Target, a hemerythrin-like domain-containing protein from Micromonosporaceae: MAATPQYGVDYLDNIQQLERYAASDTREWRFSSGEEVWRSRLRQSVYALRDAFYAHVATTEGPTGLYRELCEAAPRLERRVGKLRRDSARLASAINLLLIRSEHARPEWVRRWSAELVAEMSRHREMGTELLYQAYVQDLGGET

Starting design, a 65-residue minibinder: MSERESYLRKLLKSLKEGNPREIFFYLARASDSGIMSIEQVQEVADKLEDGQIDEVFEIVNRIRR

The two are predicted to dock like this:
């Protein structure tokens, strides 16, 4: 059987990559151009995360996307979908601000904001996973 | 009450509570919503990161008015 699909797997690797760069010890970068290489690599990971998350938003929130299909099949999910859409907008804004701040802010703050973004995006995935669980369980509950 | 006033009030509340996580996310929303210019967001972020909390309050309150 088919495994139950998980929410947000399409950007999960990008979250993990950002987390790794944000947590990396700058002493490991000392001999390889130090802070500038770290900053460049972290920023690359944030750009990749942005692109993956925008693609995710397009596939979930688009006119033929997952959320429209779920709400048509189960109108009870509209509140959960609304929360996810608002949270997606909040996260997109945060990614953009991190790109702006990561260019020149001190590394300790870039790390802090990156860690906060990772935590909030992980929470977003949990919310989406719960949405899918509610949709899947209710379908199995015999709705016609 | 406007969404602008609601966001700025929440930002000030987060500042009083010392919750830097929420401050970042409110700044991001303020920037994208046009409540704050990019220059204002950058100035607030700079002062916040330097620990100049009183100056952050001053800037945000000026924007509210």
């Amino acid at each position: 059987m088919a495994a139950t699909p998980q929410y947000g797997v399409d950007y999960l690797d990008n979250i993990q990559q950002l987390e790794r760069y944000a947590a990396s010890d700058t002493r490991e970068w000392r001999f390889s151009s130090g802070e500038e290489v770290w900053r460049s690599r972290l920023r690359q990971s944030v750009y990749a995360l942005r692109d993956a998350f925008y693609a995710h938003v397009a596939t979930t929130e688009g006119p033929t996307g997952l959320y429209r299909e779920l709400c048509e099949a189960a109108p009870r999910l509209e509140r959960r979908v609304g929360k996810l859409r608002r949270d997606s907008a909040r996260l997109a804004s945060a990614i953009n601000l991190l790109l702006i701040r990561s260019e020149h802010a001190r590394p300790e703050w870039v790390r802090r904001w990156s860690a906060e973004l990772v935590a909030e995006m992980s929470r977003h995935r949990e919310m989406g996973t719960e949405l899918l669980y509610q949709a899947y369980v209710q379908d199995l509950g015999g709705e016609t | 009450m406007s969404e602008r006033e609601s966001y700025l009030r929440k930002l000030l509340k987060s500042l009083k509570e010392g919750n830097p996580r929420e401050i970042f996310f409110y700044l991001a929303r303020a920037s994208d919503s046009g409540i704050m210019s990019i220059e204002q967001v950058q100035e607030v972020a700079d002062k916040l990161e330097d620990g100049q909390i009183d100056e952050v309050f001053e800037i945000v309150n000026r924007i509210r008015r």

The site was a largely helical surface of the target between Ala89 and Arg123. Its nonpolar center, including Ala94, Leu97 and Trp113, was bordered by Arg90, Arg101, Arg106 and Arg123 and by the acidic Glu116 and Glu120. The binder met it with its second and third helices. All structures and binding effects described here were computed, and none was measured. Changes were made only to the binder, each trial building on the current lead, initially the starting design.

Trial 1 made Pro20Gly in helix 2, where the proline rested against target Trp113. The variant scored level with the current lead and was not kept. Glycine only grazed Trp113, while binder Phe25 gained contact with target Arg90, suggesting that the proline contact was dispensable.

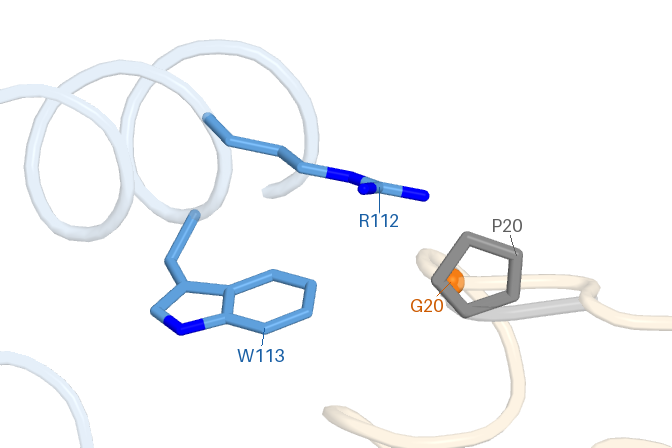
Pro20Gly beside target Arg112 and Trp113, with the old side chain gray, the new one orange and target residues blue. Throughout, dashed lines are the polar contacts of just the one model drawn; the text follows the consensus of the predictions, so the two can differ.

Trial 2 combined Ile23Thr in helix 2 with Ile38Glu and Gln42Asn in helix 3. Ile23 had no persistent target contact, Ile38 lay against target Ile100, and Gln42 hydrogen-bonded to target Arg101. The calculation favored the combination, which became the current lead. Glu38 and Asn42 kept those partners, and Thr23 still had none. Among other shifts, binder Asp32 gained a hydrogen bond to target Asn96 and Phe25 reached target Arg90, while Phe24 lost some packing. No single change could be credited.

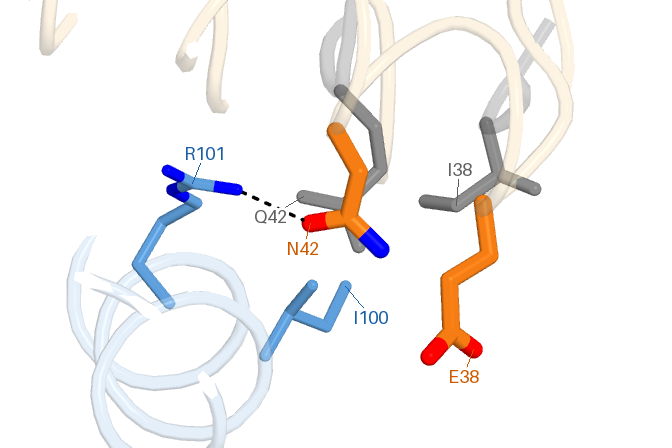
Gln42Asn and Ile38Glu with target Ile100 and Arg101.

Trial 3 made Arg21Lys in helix 2. The arginine touched target Glu116 and formed a salt bridge with Glu120, but lay near the like-charged Arg90. The change was predicted to improve binding and was carried forward. Lysine kept both acidic partners and added packing against Glu120, while binder Arg29 gained contact with target Arg90. Reduced repulsion from Arg90 may have helped, although lysine now lay near target Arg123.

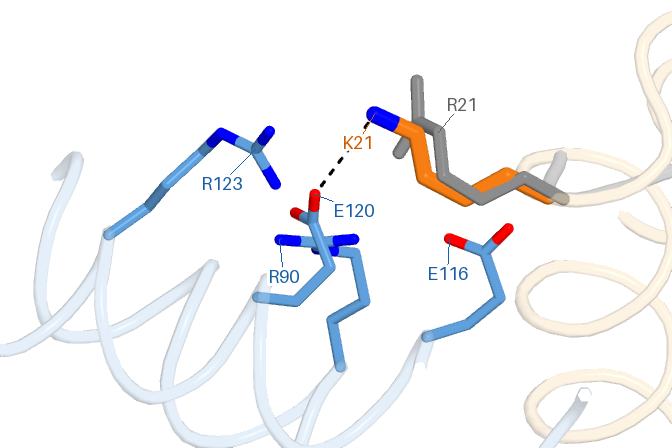
Arg21Lys with target Arg90, Glu116, Glu120 and Arg123.

Trial 4 introduced Pro20Arg, Phe24Trp and Ala45Val. Pro20 by then only brushed target Trp113, Phe24 sat against target Ala94, Leu97 and Trp113, and Ala45 in helix 3 met target Arg101. The variant scored far below the current lead. Trp24 exchanged Ala94 for Leu98, the other two positions kept their contacts, and binder Leu27 and Arg29 lost contacts. Added bulk may have displaced helix 2, but the changes were not separated.

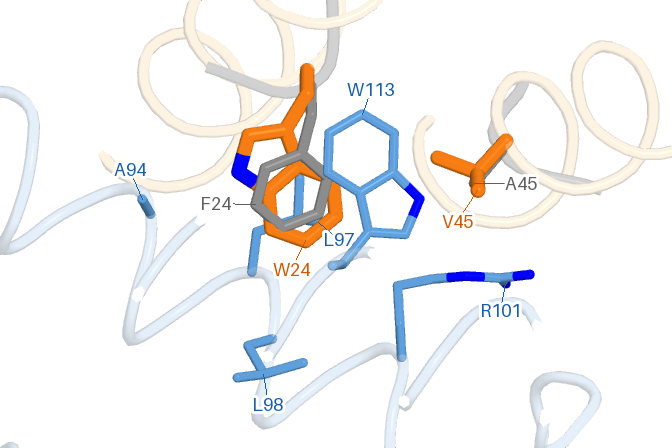
Phe24Trp and Ala45Val with target Ala94, Leu97, Leu98, Arg101 and Trp113.

In trial 5, Arg29Tyr replaced a helix 2 residue that lay along target Ala89 and Arg90 and hydrogen-bonded to Ser93. The result was a poorer predicted binder. Tyrosine retained only a glancing contact with Ser93, and its rigid ring perhaps fitted this edge of the site poorly.

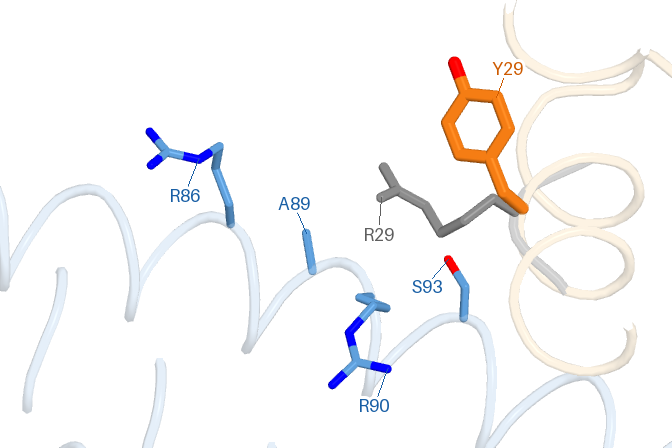
Arg29Tyr with target Arg86, Ala89, Arg90 and Ser93.

Trial 6 made Ala28Leu, where helix 2 nestled against target Ser93, Ala94 and Leu97. The calculation strongly disfavored it. The binder shifted, leucine touched only Ala94, and binder Lys21 lost its salt bridge to target Glu120. There was probably little room for more than a methyl group.

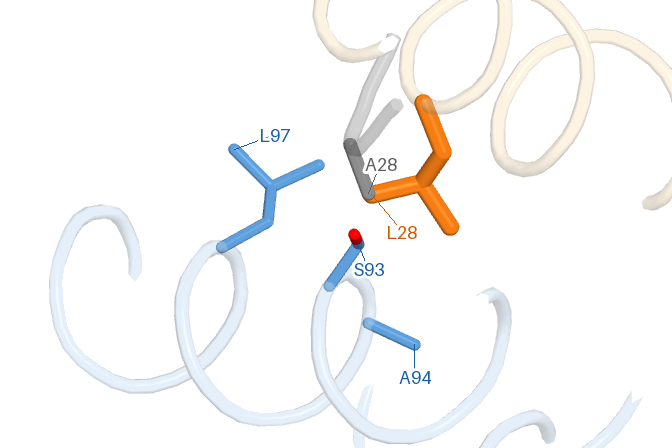
Ala28Leu with target Ser93, Ala94 and Leu97.

Trial 7 combined Phe25Met, Ala45Tyr and Asp46Trp. Phe25 in helix 2 contacted target Arg90, Ala94 and Glu120, while Ala45 touched target Arg101 and Asp46 formed a salt bridge with it. The set was predicted to impair binding severely, and no reliable binding arrangement emerged. Removing an acidic partner of Arg101 and placing two large rings beside it may have contributed, as may losing the Phe25 ring.

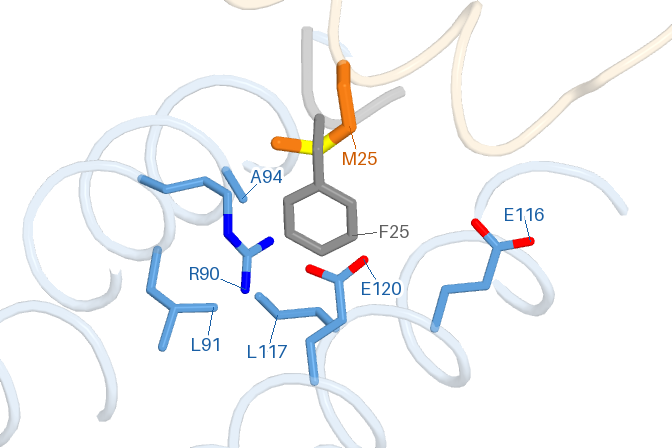
Phe25Met with target Arg90, Leu91, Ala94, Glu116, Leu117 and Glu120.

Trial 8 tested Leu27Lys at a helix 2 position in contact with target Leu97. The variant scored far below the current lead and could not be placed on the target with confidence. A charge was probably costly against this nonpolar surface, and the leucine may also have supported the binder's fold.

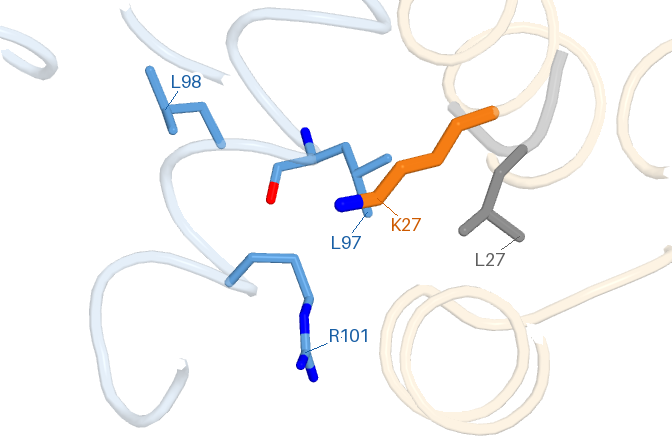
Leu27Lys, superimposed on the earlier design's pose, with target Leu97, Leu98 and Arg101.

Trial 9 joined Lys21Glu, Phe25Trp and Ala28Tyr. Lys21 paired with target Glu120, Phe25 spanned target Arg90, Ala94 and Glu120, and Ala28 faced target Ser93, Ala94 and Leu97. This was a much poorer predicted binder, with no dependable model of the complex. Repulsion between acids and crowding by the larger rings were both plausible causes.

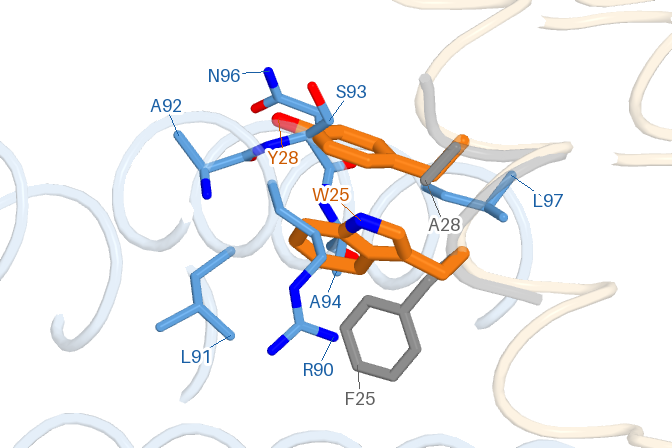
Phe25Trp and Ala28Tyr, superimposed on the earlier design's pose, with target Arg90, Ser93, Ala94, Leu97 and neighbors.

Trial 10 made Arg29Ala at the position contacting target Ala89, Arg90 and Ser93. The change was predicted to be tolerated, without advantage, and was not kept. Alanine scarcely reached Ser93, and binder Glu49 lost hydrogen bonds to target Trp109 and Trp113. The arginine's contacts thus appeared dispensable, implying that the earlier penalty arose from tyrosine itself.

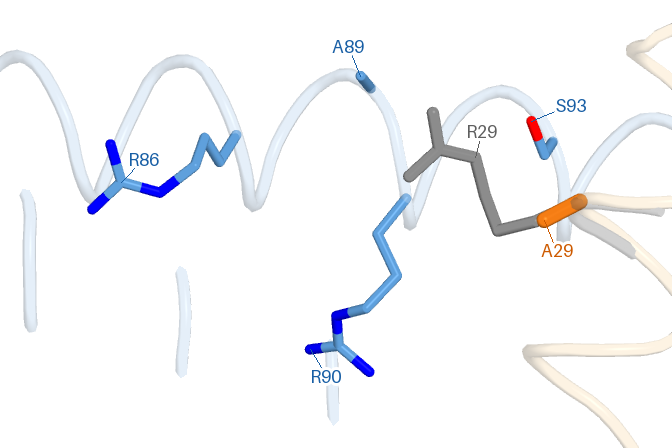
Arg29Ala with target Arg86, Ala89, Arg90 and Ser93.

Trial 11 combined Ala28Glu, Glu38Ala and Glu49Arg. Ala28 sat against target Ser93, Ala94 and Leu97, and Glu38 against target Ile100. Glu49 in helix 3 formed a salt bridge with target Arg101 and hydrogen bonds with Trp109 and Trp113. The calculation heavily disfavored the variant and left its placement uncertain. Burying a charge at position 28 or setting a positive one beside Arg101 could each have been responsible.

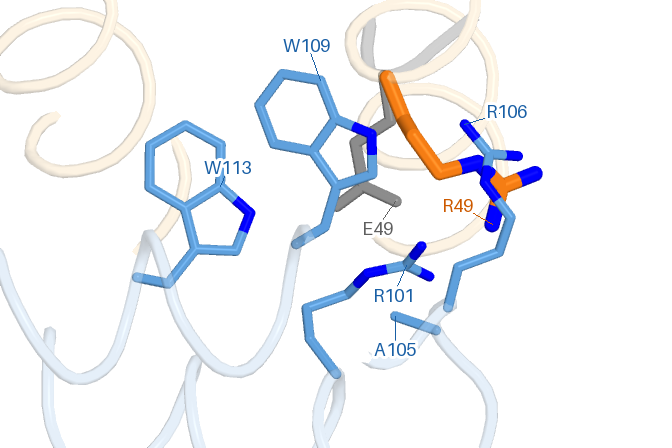
Glu49Arg, superimposed on the earlier design's pose, with target Arg101, Ala105, Arg106, Trp109 and Trp113.

Trial 12 made Phe25Leu, replacing the ring that lay against target Arg90, Ala94 and Glu120. The change was predicted to be highly damaging. Leucine only skimmed all three residues, suggesting that hydrophobicity was insufficient without the ring's reach and flat face.

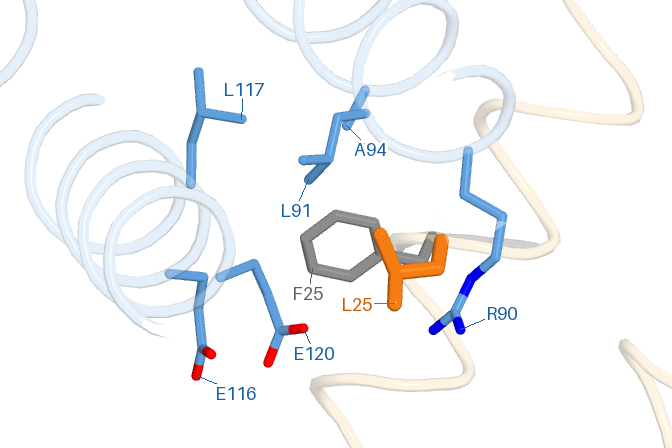
Phe25Leu with target Arg90, Leu91, Ala94, Glu116, Leu117 and Glu120.

Trial 13 grouped Phe25Leu with Val41Ala and Ala45Gln in helix 3, where Val41 lightly touched target Leu97 and Ala45 met target Arg101. The variant scored far below the current lead. The binder adopted a different pose, with Leu25 and Ala41 grazing target Glu78 and Arg79, respectively, and Gln45 hydrogen-bonding to the backbone of target Arg76. The added changes evidently did not compensate for Phe25Leu.

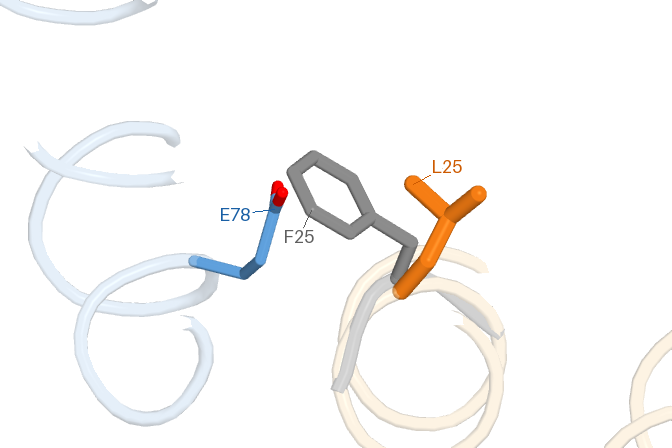
Phe25Leu near target Glu78, with the old binder superimposed on the new pose.

In trial 14, Phe24His altered the ring seated against target Ala94, Leu97 and Trp113. It was predicted to impair binding greatly. Histidine kept Leu97 and Trp113, but both it and binder Ala28 lost Ala94, and binder Lys21 moved its salt bridge from target Glu120 to Glu116. A smaller, polar ring probably matched the nonpolar center poorly.

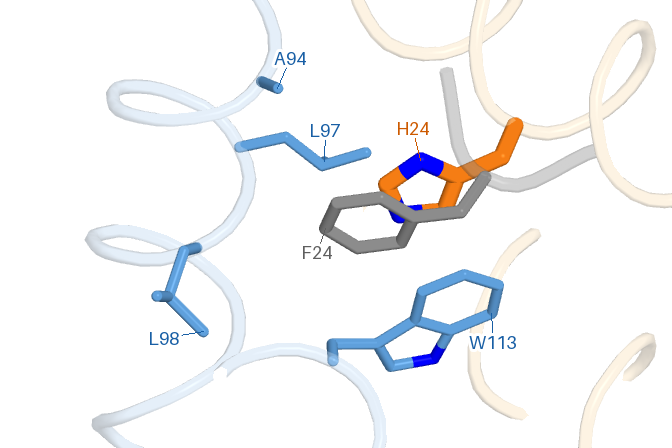
Phe24His with target Ala94, Leu97, Leu98 and Trp113.

Trial 15 made Lys21Val, replacing the residue that touched target Glu116 and paired with Glu120 near Arg123. The variant scored about the same as the current lead, which was retained. Valine lay against target Trp113 and Glu116. New packing and less repulsion from Arg123 may have offset the lost salt bridge.

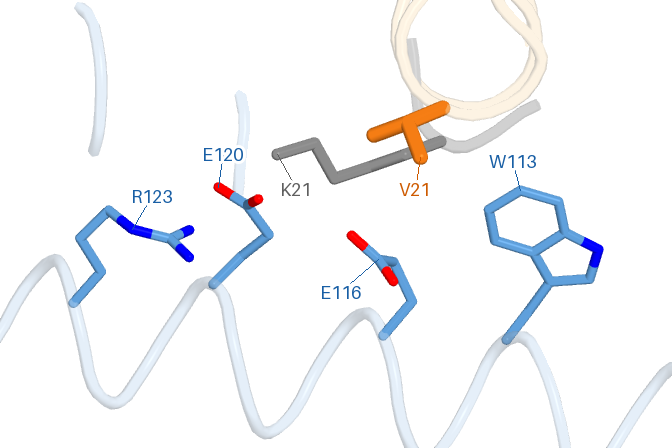
Lys21Val with target Trp113, Glu116, Glu120 and Arg123.

Trial 16 introduced Phe25Glu where the ring met target Arg90, Ala94 and Glu120. The calculation disfavored it. Glutamate formed a salt bridge with Arg90 but lay near the like-charged Glu120, and binder Lys21 and Leu27 lost packing, although Phe24 reached target Trp109. The salt bridge may explain why the penalty was milder than with leucine.

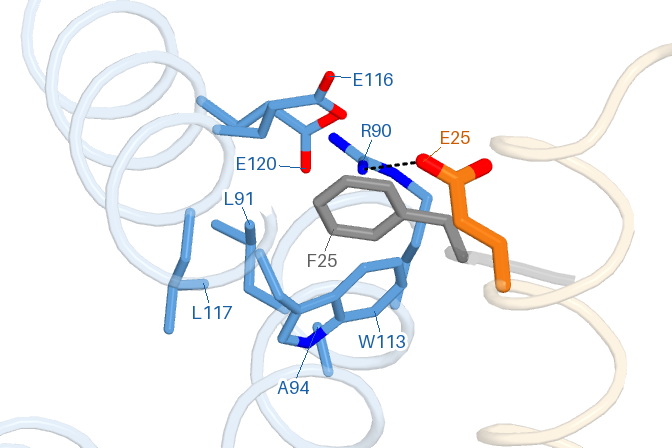
Phe25Glu with target Arg90, Ala94, Glu120 and surrounding residues.

The best design came from trial 3 and carried Arg21Lys, Ile23Thr, Ile38Glu and Gln42Asn. It was a far better predicted binder than the starting design, with a confidently modelled interface.

Final design: MSERESYLRKLLKSLKEGNPKETFFYLARASDSGIMSEEQVNEVADKLEDGQIDEVFEIVNRIRR

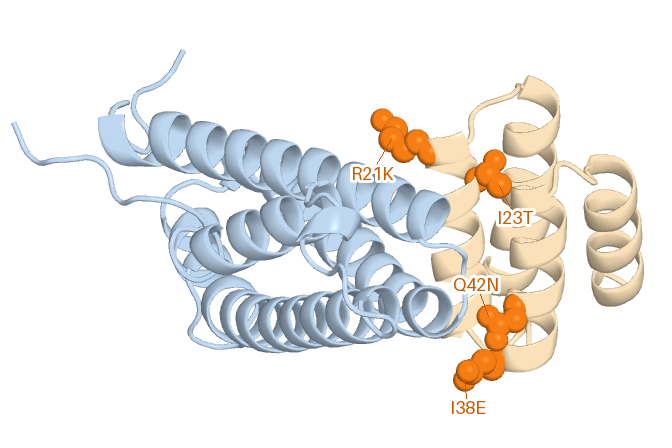
The final complex, with the target pale blue, the binder pale orange and side chains differing from the start as orange spheres.

Overall, the predictions favored a closely fitted nonpolar face on binder helix 2, covering target Ala94, Leu97 and Trp113: phenylalanine at positions 24 and 25, leucine at 27 and a small alanine at 28. Single changes at each carried large predicted penalties. The edges were more permissive. Position 20 accepted glycine, position 21 favored lysine over arginine and tolerated valine, and position 29 accepted arginine or alanine but disfavored tyrosine.

Around that center, the favored design hydrogen-bonded Asp32 to target Ser93 and Asn96, rested Glu38 on target Ile100, surrounded target Arg101 with Asn42, Ala45, Asp46 and Glu49, and paired Asp50 with target Arg106, although none of these positions was tested alone. The predictions therefore supported keeping this acidic, polar border while avoiding bulk at position 28, a positive charge at 27 and replacement of either central phenylalanine.